The target is a DNA starvation/stationary phase protection protein from a Gracilibacteria bacterium: MMNEETKNLSTSALNHLLAAFTVTAQNARFCHWNVVGPVFEDNHEMFEDLYTFLAESIDEIAERVRALQEFPMSKLADYLTETSLQEYSLPMTAPQMQGAVLKDLEHISDEMHTFIKNTEDDHVTQDLIIGLKKEIEKKAWMFRAMLGK

The starting binder is an antibody Fv: VH: DVQLQESGPSLVKPSQTLSLTCSVTGDSININSWSWIRKFPGNRLEYMGYVSNDGSLNYNPSLKSRISITRDTSKNQYYLDLNSVTTEDTATYYCANLQWGYWGQGTLVTVSA VL: DIVLTQSPATLSVTPGNSVSLSCRASQSVSRKLHWYQQKSHESPRLLIKYAYILNSGIPSRFSGSGSGTDFTLSINSVETEDFGMYFCQQLYGGSVTFGGGTKLEIK

Modelled complex:
């Protein structure tokens, strides 16, 4: 049986990621809808690939919270309060969109490093976060490459 | 690499307006929130205000009657105006992005007759 | 205003020993509390964000804990480069305030 402290650490990490992923997914949709310029098709697809991955990941995170017999954070206003990430606003160029998304993904990856340590006594949650961090870093590499970095 | 650099006068007379510029490179000021912070003699830090990515402003209530923060996104610069200064406004002024922990080098402004 | 009270005001330590610095908020700031280091003639350096998240490039001997009103910055095995001022800062609900600081000095 998982003790209460371990369950609270896992739930806290999962709810924070739920908030960060939800805001990032909506920012990716914002970029997908509004991007213009000479590499439009590549950007359009990459932003869509990102929010599609995040939508699947959000479901996995929320369901893990339920499996821990807790209730996931479910209000959009609560997500905006929980995460440090900001919603995007026009005007933005394609490189600005790519750069903003990249910086947000790098921030989330840094947070996941801490959450992996904090969930060391809940191996199932830790494994989920490790897997998501791998995918987040792969997405960040793709955006970095588009920026010529 | 994101860099912030404060510029402006090092000496201002009482009752005048203190005006500073923050030049930002490596990031666009219309994407995040950008702040002014000051450090008094005696190592006390005070938040002054920020301008958000959409141009919305947030001011420290104690300064609200005297402070103005503006920006020029085409120059990637944002500005501080502090009206009606006194010797108690003598401080090192920093521009900063508090979300990511980027700070300028700071500029000392002395208010003296 | 949300007041942040840091204690002690000065902390003397022999290099190699571990220390803890305290920051207490006058009301709950949830986890929206940051820790900064500032050495003489330098800009503040962000160490810990959101109470416990280690900022990129900061040594792992730094850690943070707490939520609500009581927060702690811990430094395991203090090194000579760690001496200087430490500030906490909150950003709860659009409010931004700083603590008065703790000076970490060689014993």
């Amino acid at each position: 049986m998982m003790n209460e402290e371990t369950k609270n650490l896992s739930t806290s990490a999962l709810n924070h990621l739920l908030a960060a992923f939800t805001v990032t997914a909506q920012n990716a949709r914002f970029c997908h809808w509004n991007v213009v310029g000479p590499v439009f098709e590549d950007n359009h697809e990459m932003f869509e690939d990102l929010y599609t991955f995040l939508a699947e990941s959000i479901d996995e995170i929320a369901e893990r919270v339920r499996a821990l017999q807790e209730f996931p954070m479910s209000k959009l206003a609560d997500y905006l309060t929980e995460t440090s990430l900001q919603e995007y606003s026009l005007p933005m160029t394609a490189p600005q969109m790519q750069g903003a998304v990249l910086k947000d993904l790098e921030h989330i990856s840094d947070e996941m490093h801490t959450f992996i340590k904090n969930t060391e006594d809940d191996h199932v949650t830790q494994d989920l976060i490790i897997g998501l961090k791998k995918e987040i870093e792969k997405k960040a590499w793709m955006f970095r490459a588009m920026l010529g970095k | 690499d994101v860099q912030l650099q404060e510029s402006g006068p090092s000496l201002v007379k009482p009752s005048q307006t203190l005006s500073l510029t923050c030049s930002v490179t490596g990031d666009s000021i219309n994407i995040n929130s950008w702040s002014w912070i000051r450090k008094f003699p005696g190592n006390r830090l005070e938040y002054m205000g920020y301008v958000s990515n959409d141009g919305s402003l947030n001011y420290n209530p104690s300064l609200k009657s005297r402070i103005s923060i503006t920006r020029d996104t085409s120059k990637n610069q944002y500005y501080l105006d502090l009206n009606s200064v006194t010797t108690e406004d003598t401080a090192t002024y920093y521009c900063a992005n508090l979300q990511w922990g980027y700070w300028g080098q700071g500029t000392l402004v002395t208010v003296s007759a | 205003d949300i007041v942040l009270t840091q204690s002690p005001a000065t902390l003397s330590v022999t290099p190699g020993n571990s220390v803890s610095l305290s920051c207490r908020a006058s009301q709950s700031v949830s986890r929206k509390l940051h820790w900064y280091q500032q050495k003489s003639h330098e800009s503040p350096r962000l160490l810990i964000k959101y109470a416990y998240i280690l900022n990129s490039g900061i040594p792992s001997r730094f850690s943070g804990s707490g939520s609500g009103t009581d927060f702690t910055l811990s430094i395991n095995s203090v090194e000579t480069e760690d001496f200087g001022m430490y500030f906490c800062q909150q950003l709860y609900g659009g409010s931004v305030t700083f603590g008065g600081g703790t000076k970490l000095e060689i014993k």

The site spans helical residues around S12–H16, L80–E82 and Q96–N118, together with the loop from T83 to M92. Binder residues are marked heavy or light, unmarked residues are the target's, and numbering is sequential along each chain. All structures and outcomes here are plausible but untested predictions of a structural model. Each round edits the baseline, the best design so far, and is compared with it.

Round 1 makes heavy D27Q/S28R/D54N. In CDR-H1, heavy D27 forms a salt bridge with K103 and heavy S28 hydrogen-bonds to Q96, while heavy D54 in CDR-H2 only grazes S89. The variant is predicted to bind far worse, and the model cannot place it reliably. Removing an acid and adding an arginine near K103 may turn attraction into repulsion.

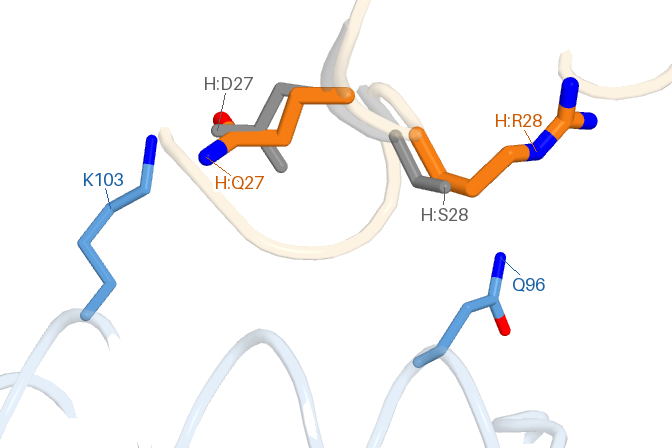
Heavy S28R/D27Q overlaid on the baseline pose near Q96 and K103, with old side chains gray, new ones orange and target residues blue. The close-ups each come from a single predicted structure, whose polar contacts are dashed; some don't hold up in repeat predictions, and the text doesn't count them.

Round 2 combines heavy N53D with light K32D/Y52G. Heavy N53 and light K32 hydrogen-bond to the backbones of E87 and T81, respectively, and light Y52 lies against T114 and F115. By the model, this design is far less likely to bind, and its position is uncertain. Both aspartates would face a stretch carrying the acidic E82 and E87, and glycine offers F115 no side chain, so any of the edits could contribute.

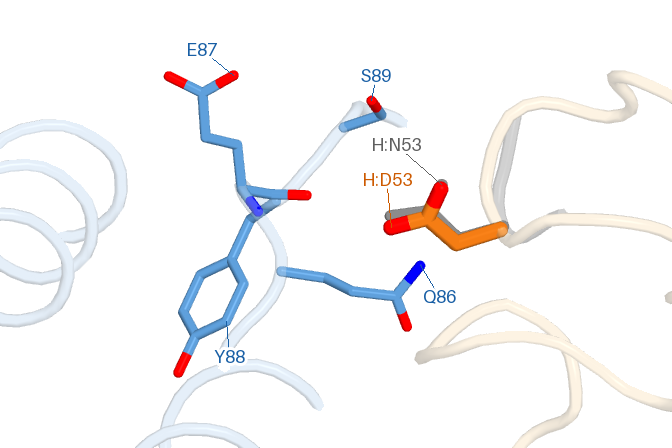
Heavy N53D superimposed on the baseline pose beside Q86, E87, Y88 and S89.

Round 3 tests heavy Q99R in CDR-H3 and light K32R in CDR-L1, where the old residues hydrogen-bond to the backbones of S84 and T81. The pair is predicted to bind better and becomes the baseline. Each arginine keeps its bond and also packs against the same residue, and heavy R99 reaches D104 to form a salt bridge. Long, positive hydrogen-bond donors plausibly suit this acidic surface, though the credit cannot be divided.

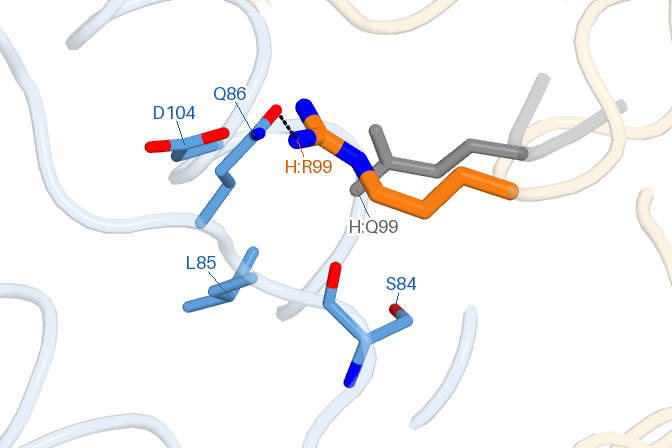
Heavy Q99R with S84, L85, Q86 and D104.

Round 4 introduces heavy S52L/R99K and light Y50L. Heavy S52 hydrogen-bonds to Q86, heavy R99 engages S84 and D104, and light Y50 rests on H16 and S84 while bonding to the S84 backbone. Predicted binding is worse. Heavy L52 has no consistent contact, and heavy K99 and light L50 only brush the target. Lysine keeps the charge but neither the bond nor the salt bridge, which suggests that donor geometry matters at heavy 99.

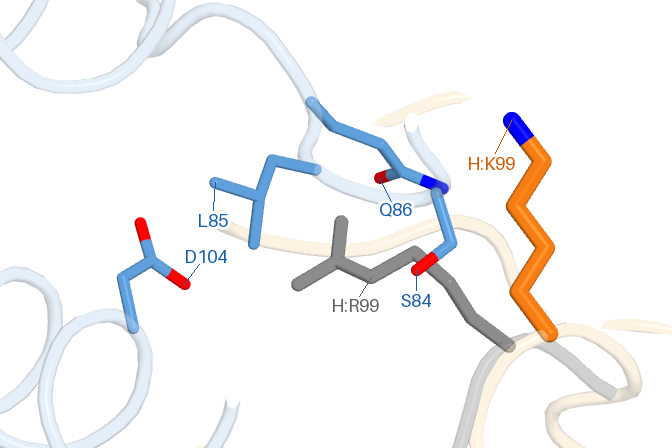
Heavy R99K beside S84, L85, Q86 and D104.

Round 5 pairs heavy N53D with light I53F. Heavy N53 now bonds to Q86 as well as the E87 backbone, and light I53 in CDR-L2 sits against H16, E111 and F115. The model finds binding far less likely and settles on no dependable arrangement. Phenylalanine may crowd its site, but the shared outcome with round 2 casts suspicion on heavy N53D, which replaces a donor amide with a negative charge beside E87.

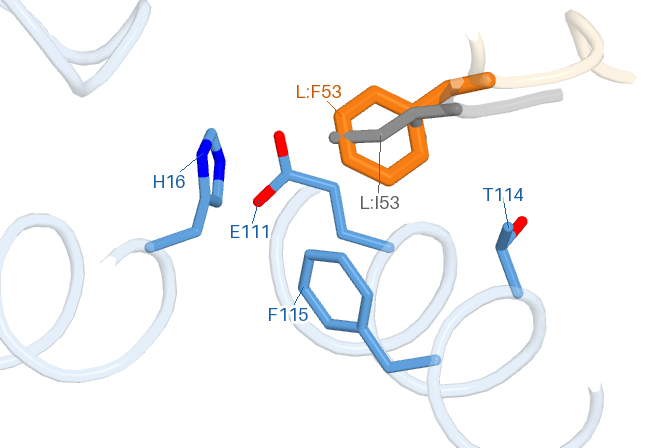
Light I53F with H16, E111, T114 and F115.

Round 6 makes heavy S28F and light Y50S, at residues that hydrogen-bond to Q96 and the S84 backbone; the tyrosine also covers H16 and S84. This variant is more likely to bind, by the model, and is carried forward. Heavy F28 packs on Q96, while its neighbors heavy D27 and I31 gain packing on K103 and A100. Light S50 scarcely reaches H16, and light K49 switches its salt bridge from E111 to D110. Closer seating of CDR-H1 may explain the gain. The tyrosine appears dispensable, which points to the heavy edits as the likelier problem in round 4.

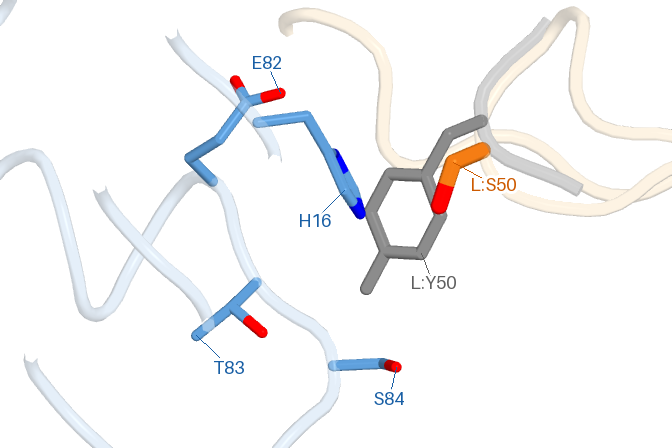
Light Y50S near H16, E82, T83 and S84.

Round 7 joins heavy D27Q/W100H to light Y92S. The original side chains pack on K103, H107 and T81, in that order. The result is predicted to bind far worse. Heavy H100 still meets H107, but heavy Q27 hardly touches K103 and light S92 has no stable partner. Heavy I31 also loses M92 and Q96, and heavy G26 its backbone bond to K103. Smaller side chains and a loosened CDR-H1 may share the blame.

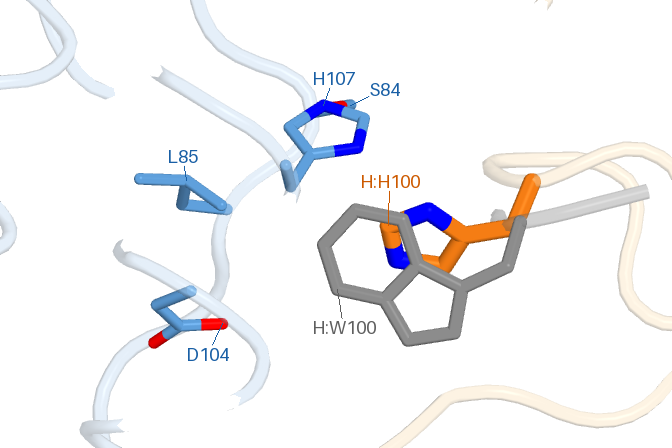
Heavy W100H with S84, L85, D104 and H107.

Round 8 changes CDR-H1 with heavy F28V/N30Q. Heavy F28 lies on Q96, and heavy N30 hydrogen-bonds to Q96 and the P91 backbone. The model rates the variant less likely to bind. Valine preserves packing on Q96, but glutamine makes neither bond, heavy I31 loses Q96, and heavy N53 loses Q86. The extra methylene probably carries the amide past the position that asparagine fits.

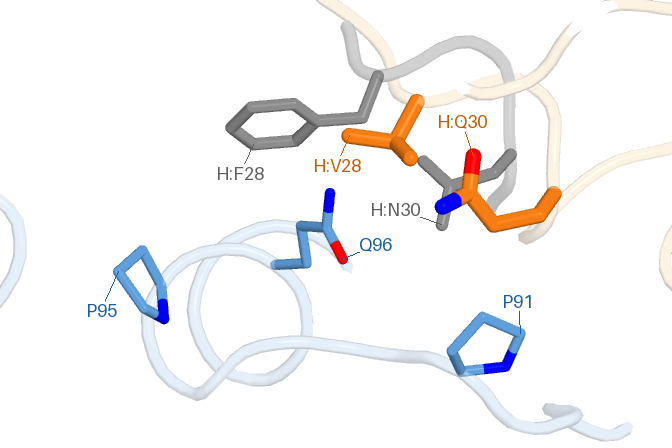
Heavy N30Q/F28V beside P91, P95 and Q96.

Round 9 applies heavy G26F/R99Y. Heavy G26 bonds to K103 through its backbone, and heavy R99 bonds to the S84 backbone while packing on S84 and Q86. Binding is predicted to be far worse. The tyrosine retains the packing without the bond, and heavy F26 finds no lasting contact. CDR-H1 shifts: heavy F28 leaves Q96 for G99 and A100, and heavy N30 releases P91. The loop may depend on a backbone shape that glycine permits.

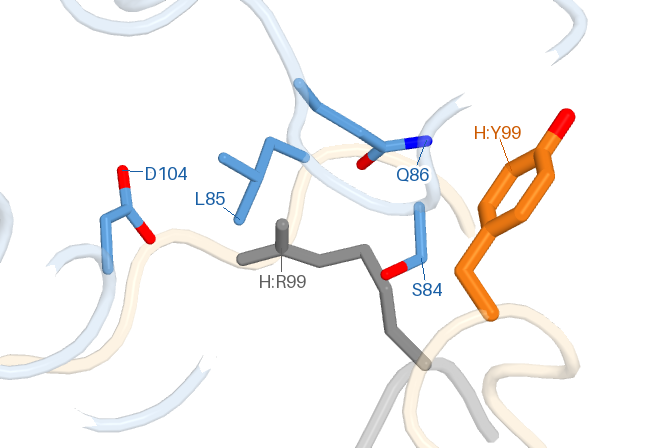
Heavy R99Y with S84, L85, Q86 and D104.

Round 10 reverses the round 3 edits and adds another, giving heavy R99Q and light R32K/G93K. The arginines bond to the backbones of S84 and T83, and light G93 has no regular contact. Predicted binding is about the same, so the baseline stands. Heavy Q99 keeps the S84 bond, light K32 bonds to the backbone of T81–T83, and light K93 skims T81, while heavy G26 and D27 lose K103. In this setting, reaching the target backbone seems to matter more than having arginine.

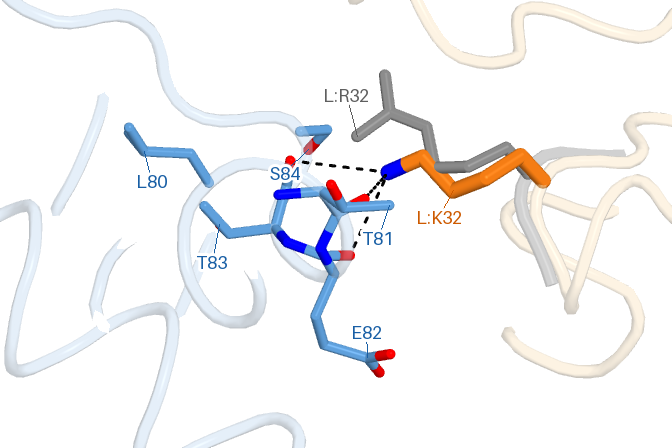
Light R32K alongside L80, T81, E82, T83 and S84.

Round 11 brings together heavy S33T and light R31H/L91D. Heavy S33 hydrogen-bonds to Q86 and light R31 to S12, whereas light L91 in CDR-L3 makes no steady contact. The design is predicted to bind better and becomes the baseline. Threonine keeps the Q86 bond, light H31 bonds to E82, and light K49 gains packing on E111; light D91 stays unengaged. The new E82 bond or a firmer CDR-H1 could help, but these modest contact changes do not clearly explain the gain.

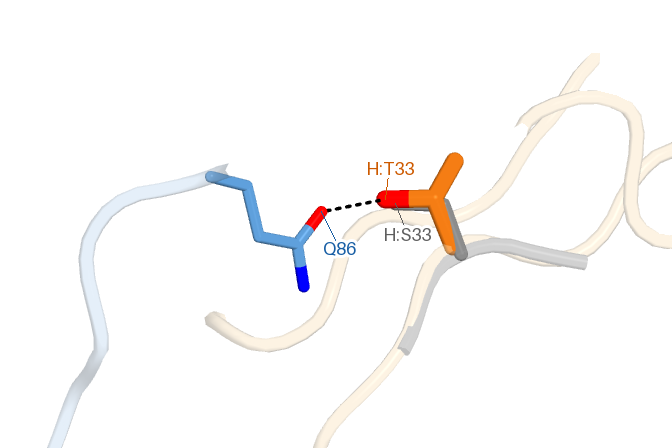
Heavy S33T next to Q86.

Round 12 tests heavy D54N and light Y52D. Heavy D54 is at the margin near S89, and light Y52 packs on F115. This pair is less likely to bind, by the model. Heavy N54 remains marginal, light D52 only grazes T114, and heavy R99 trades its S84 bond for packing. Replacing an aromatic partner for F115 with a small charged group is the likelier cause.

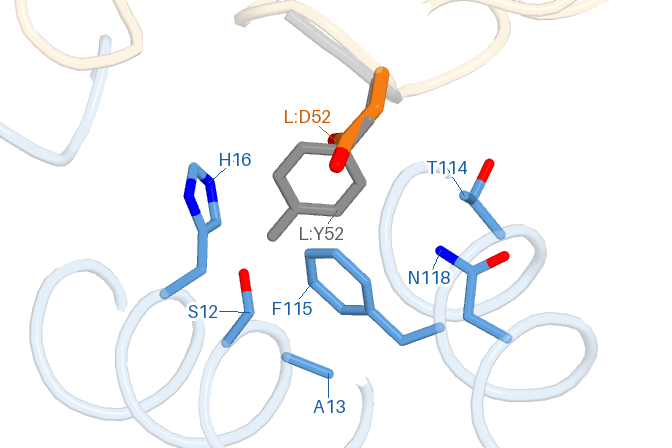
Light Y52D with S12, A13, H16, T114, F115 and N118.

Round 13 makes light S56P/Y92R, where the serine lightly touches D110 and the tyrosine rests on T81. The model sees essentially no change in binding, and the baseline is kept. Proline packs on D110 and arginine on T81, while light R32 loses its bond to the T81 backbone. Gains and losses may cancel, and a long side chain seems able to stand in for the ring at light 92.

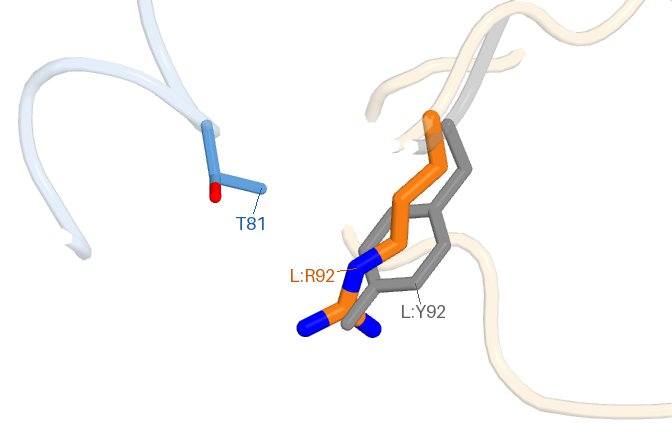
Light Y92R beside T81.

Round 14 introduces heavy N30T/D54S/R99S. Heavy N30 bonds to the P91 backbone and Q96, heavy D54 brushes S89, and heavy R99 bonds to the S84 backbone and packs on Q86. The variant is predicted to bind worse. All the new residues make only glancing contact, and heavy N53 stops packing on Q86. Threonine and serine probably fall short of the partners that heavy N30 and R99 reach.

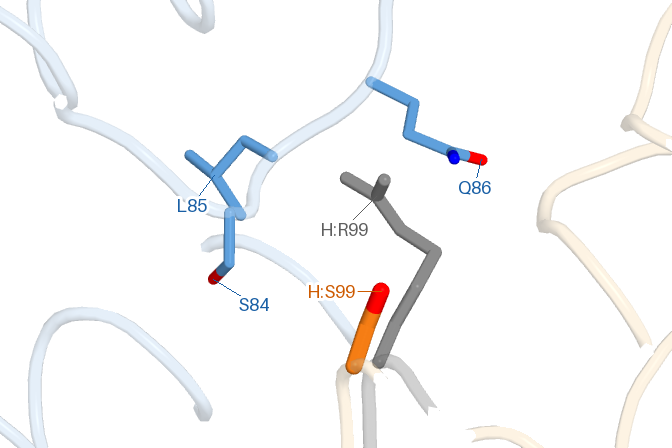
Heavy R99S with S84, L85 and Q86.

The best design overall comes from round 11 and carries heavy S28F/S33T/Q99R and light R31H/K32R/Y50S/L91D. It is predicted to bind far better than the start, with a confidently modelled interface.

Its sequence is: VH: DVQLQESGPSLVKPSQTLSLTCSVTGDFININTWSWIRKFPGNRLEYMGYVSNDGSLNYNPSLKSRISITRDTSKNQYYLDLNSVTTEDTATYYCANLRWGYWGQGTLVTVSA VL: DIVLTQSPATLSVTPGNSVSLSCRASQSVSHRLHWYQQKSHESPRLLIKSAYILNSGIPSRFSGSGSGTDFTLSINSVETEDFGMYFCQQDYGGSVTFGGGTKLEIK

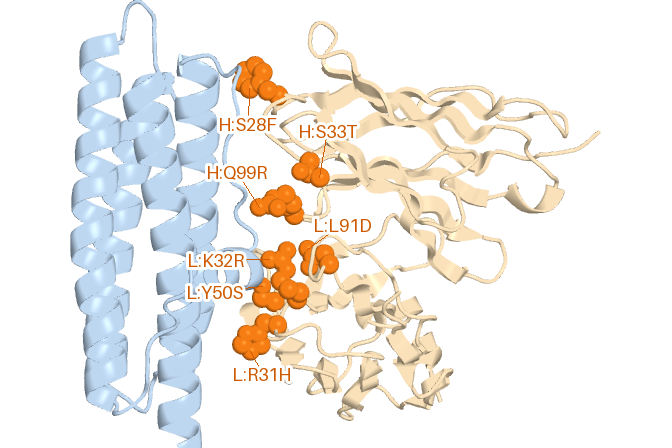
The whole final complex, with the target pale blue, the binder pale orange and side chains that differ from the start as orange spheres.

The predictions favor a binder that hydrogen-bonds along the target's T81–P91 stretch, largely to its backbone, with side chains of the right reach. That means asparagine at heavy 30 and 53, arginine or glutamine at heavy 99, and arginine or lysine at light 32. Heavy T33 and light H31 add bonds to Q86 and E82. Around this polar center, the favored packing places heavy F28 and I31 on Q96, heavy D27 on K103, heavy W100 on H107, and light Y52 and I53 on F115, with a large residue at light 92 against T81. Light 50 can be small.

The predictions disfavor acids at heavy 53 and light 32, loss of the ring at light 52, glutamine at heavy 27, bulk at heavy 26, and replacements at heavy 30 or 99 that miss the backbone bonds. Because every round combines edits, these preferences are inferences, best supported where they recur.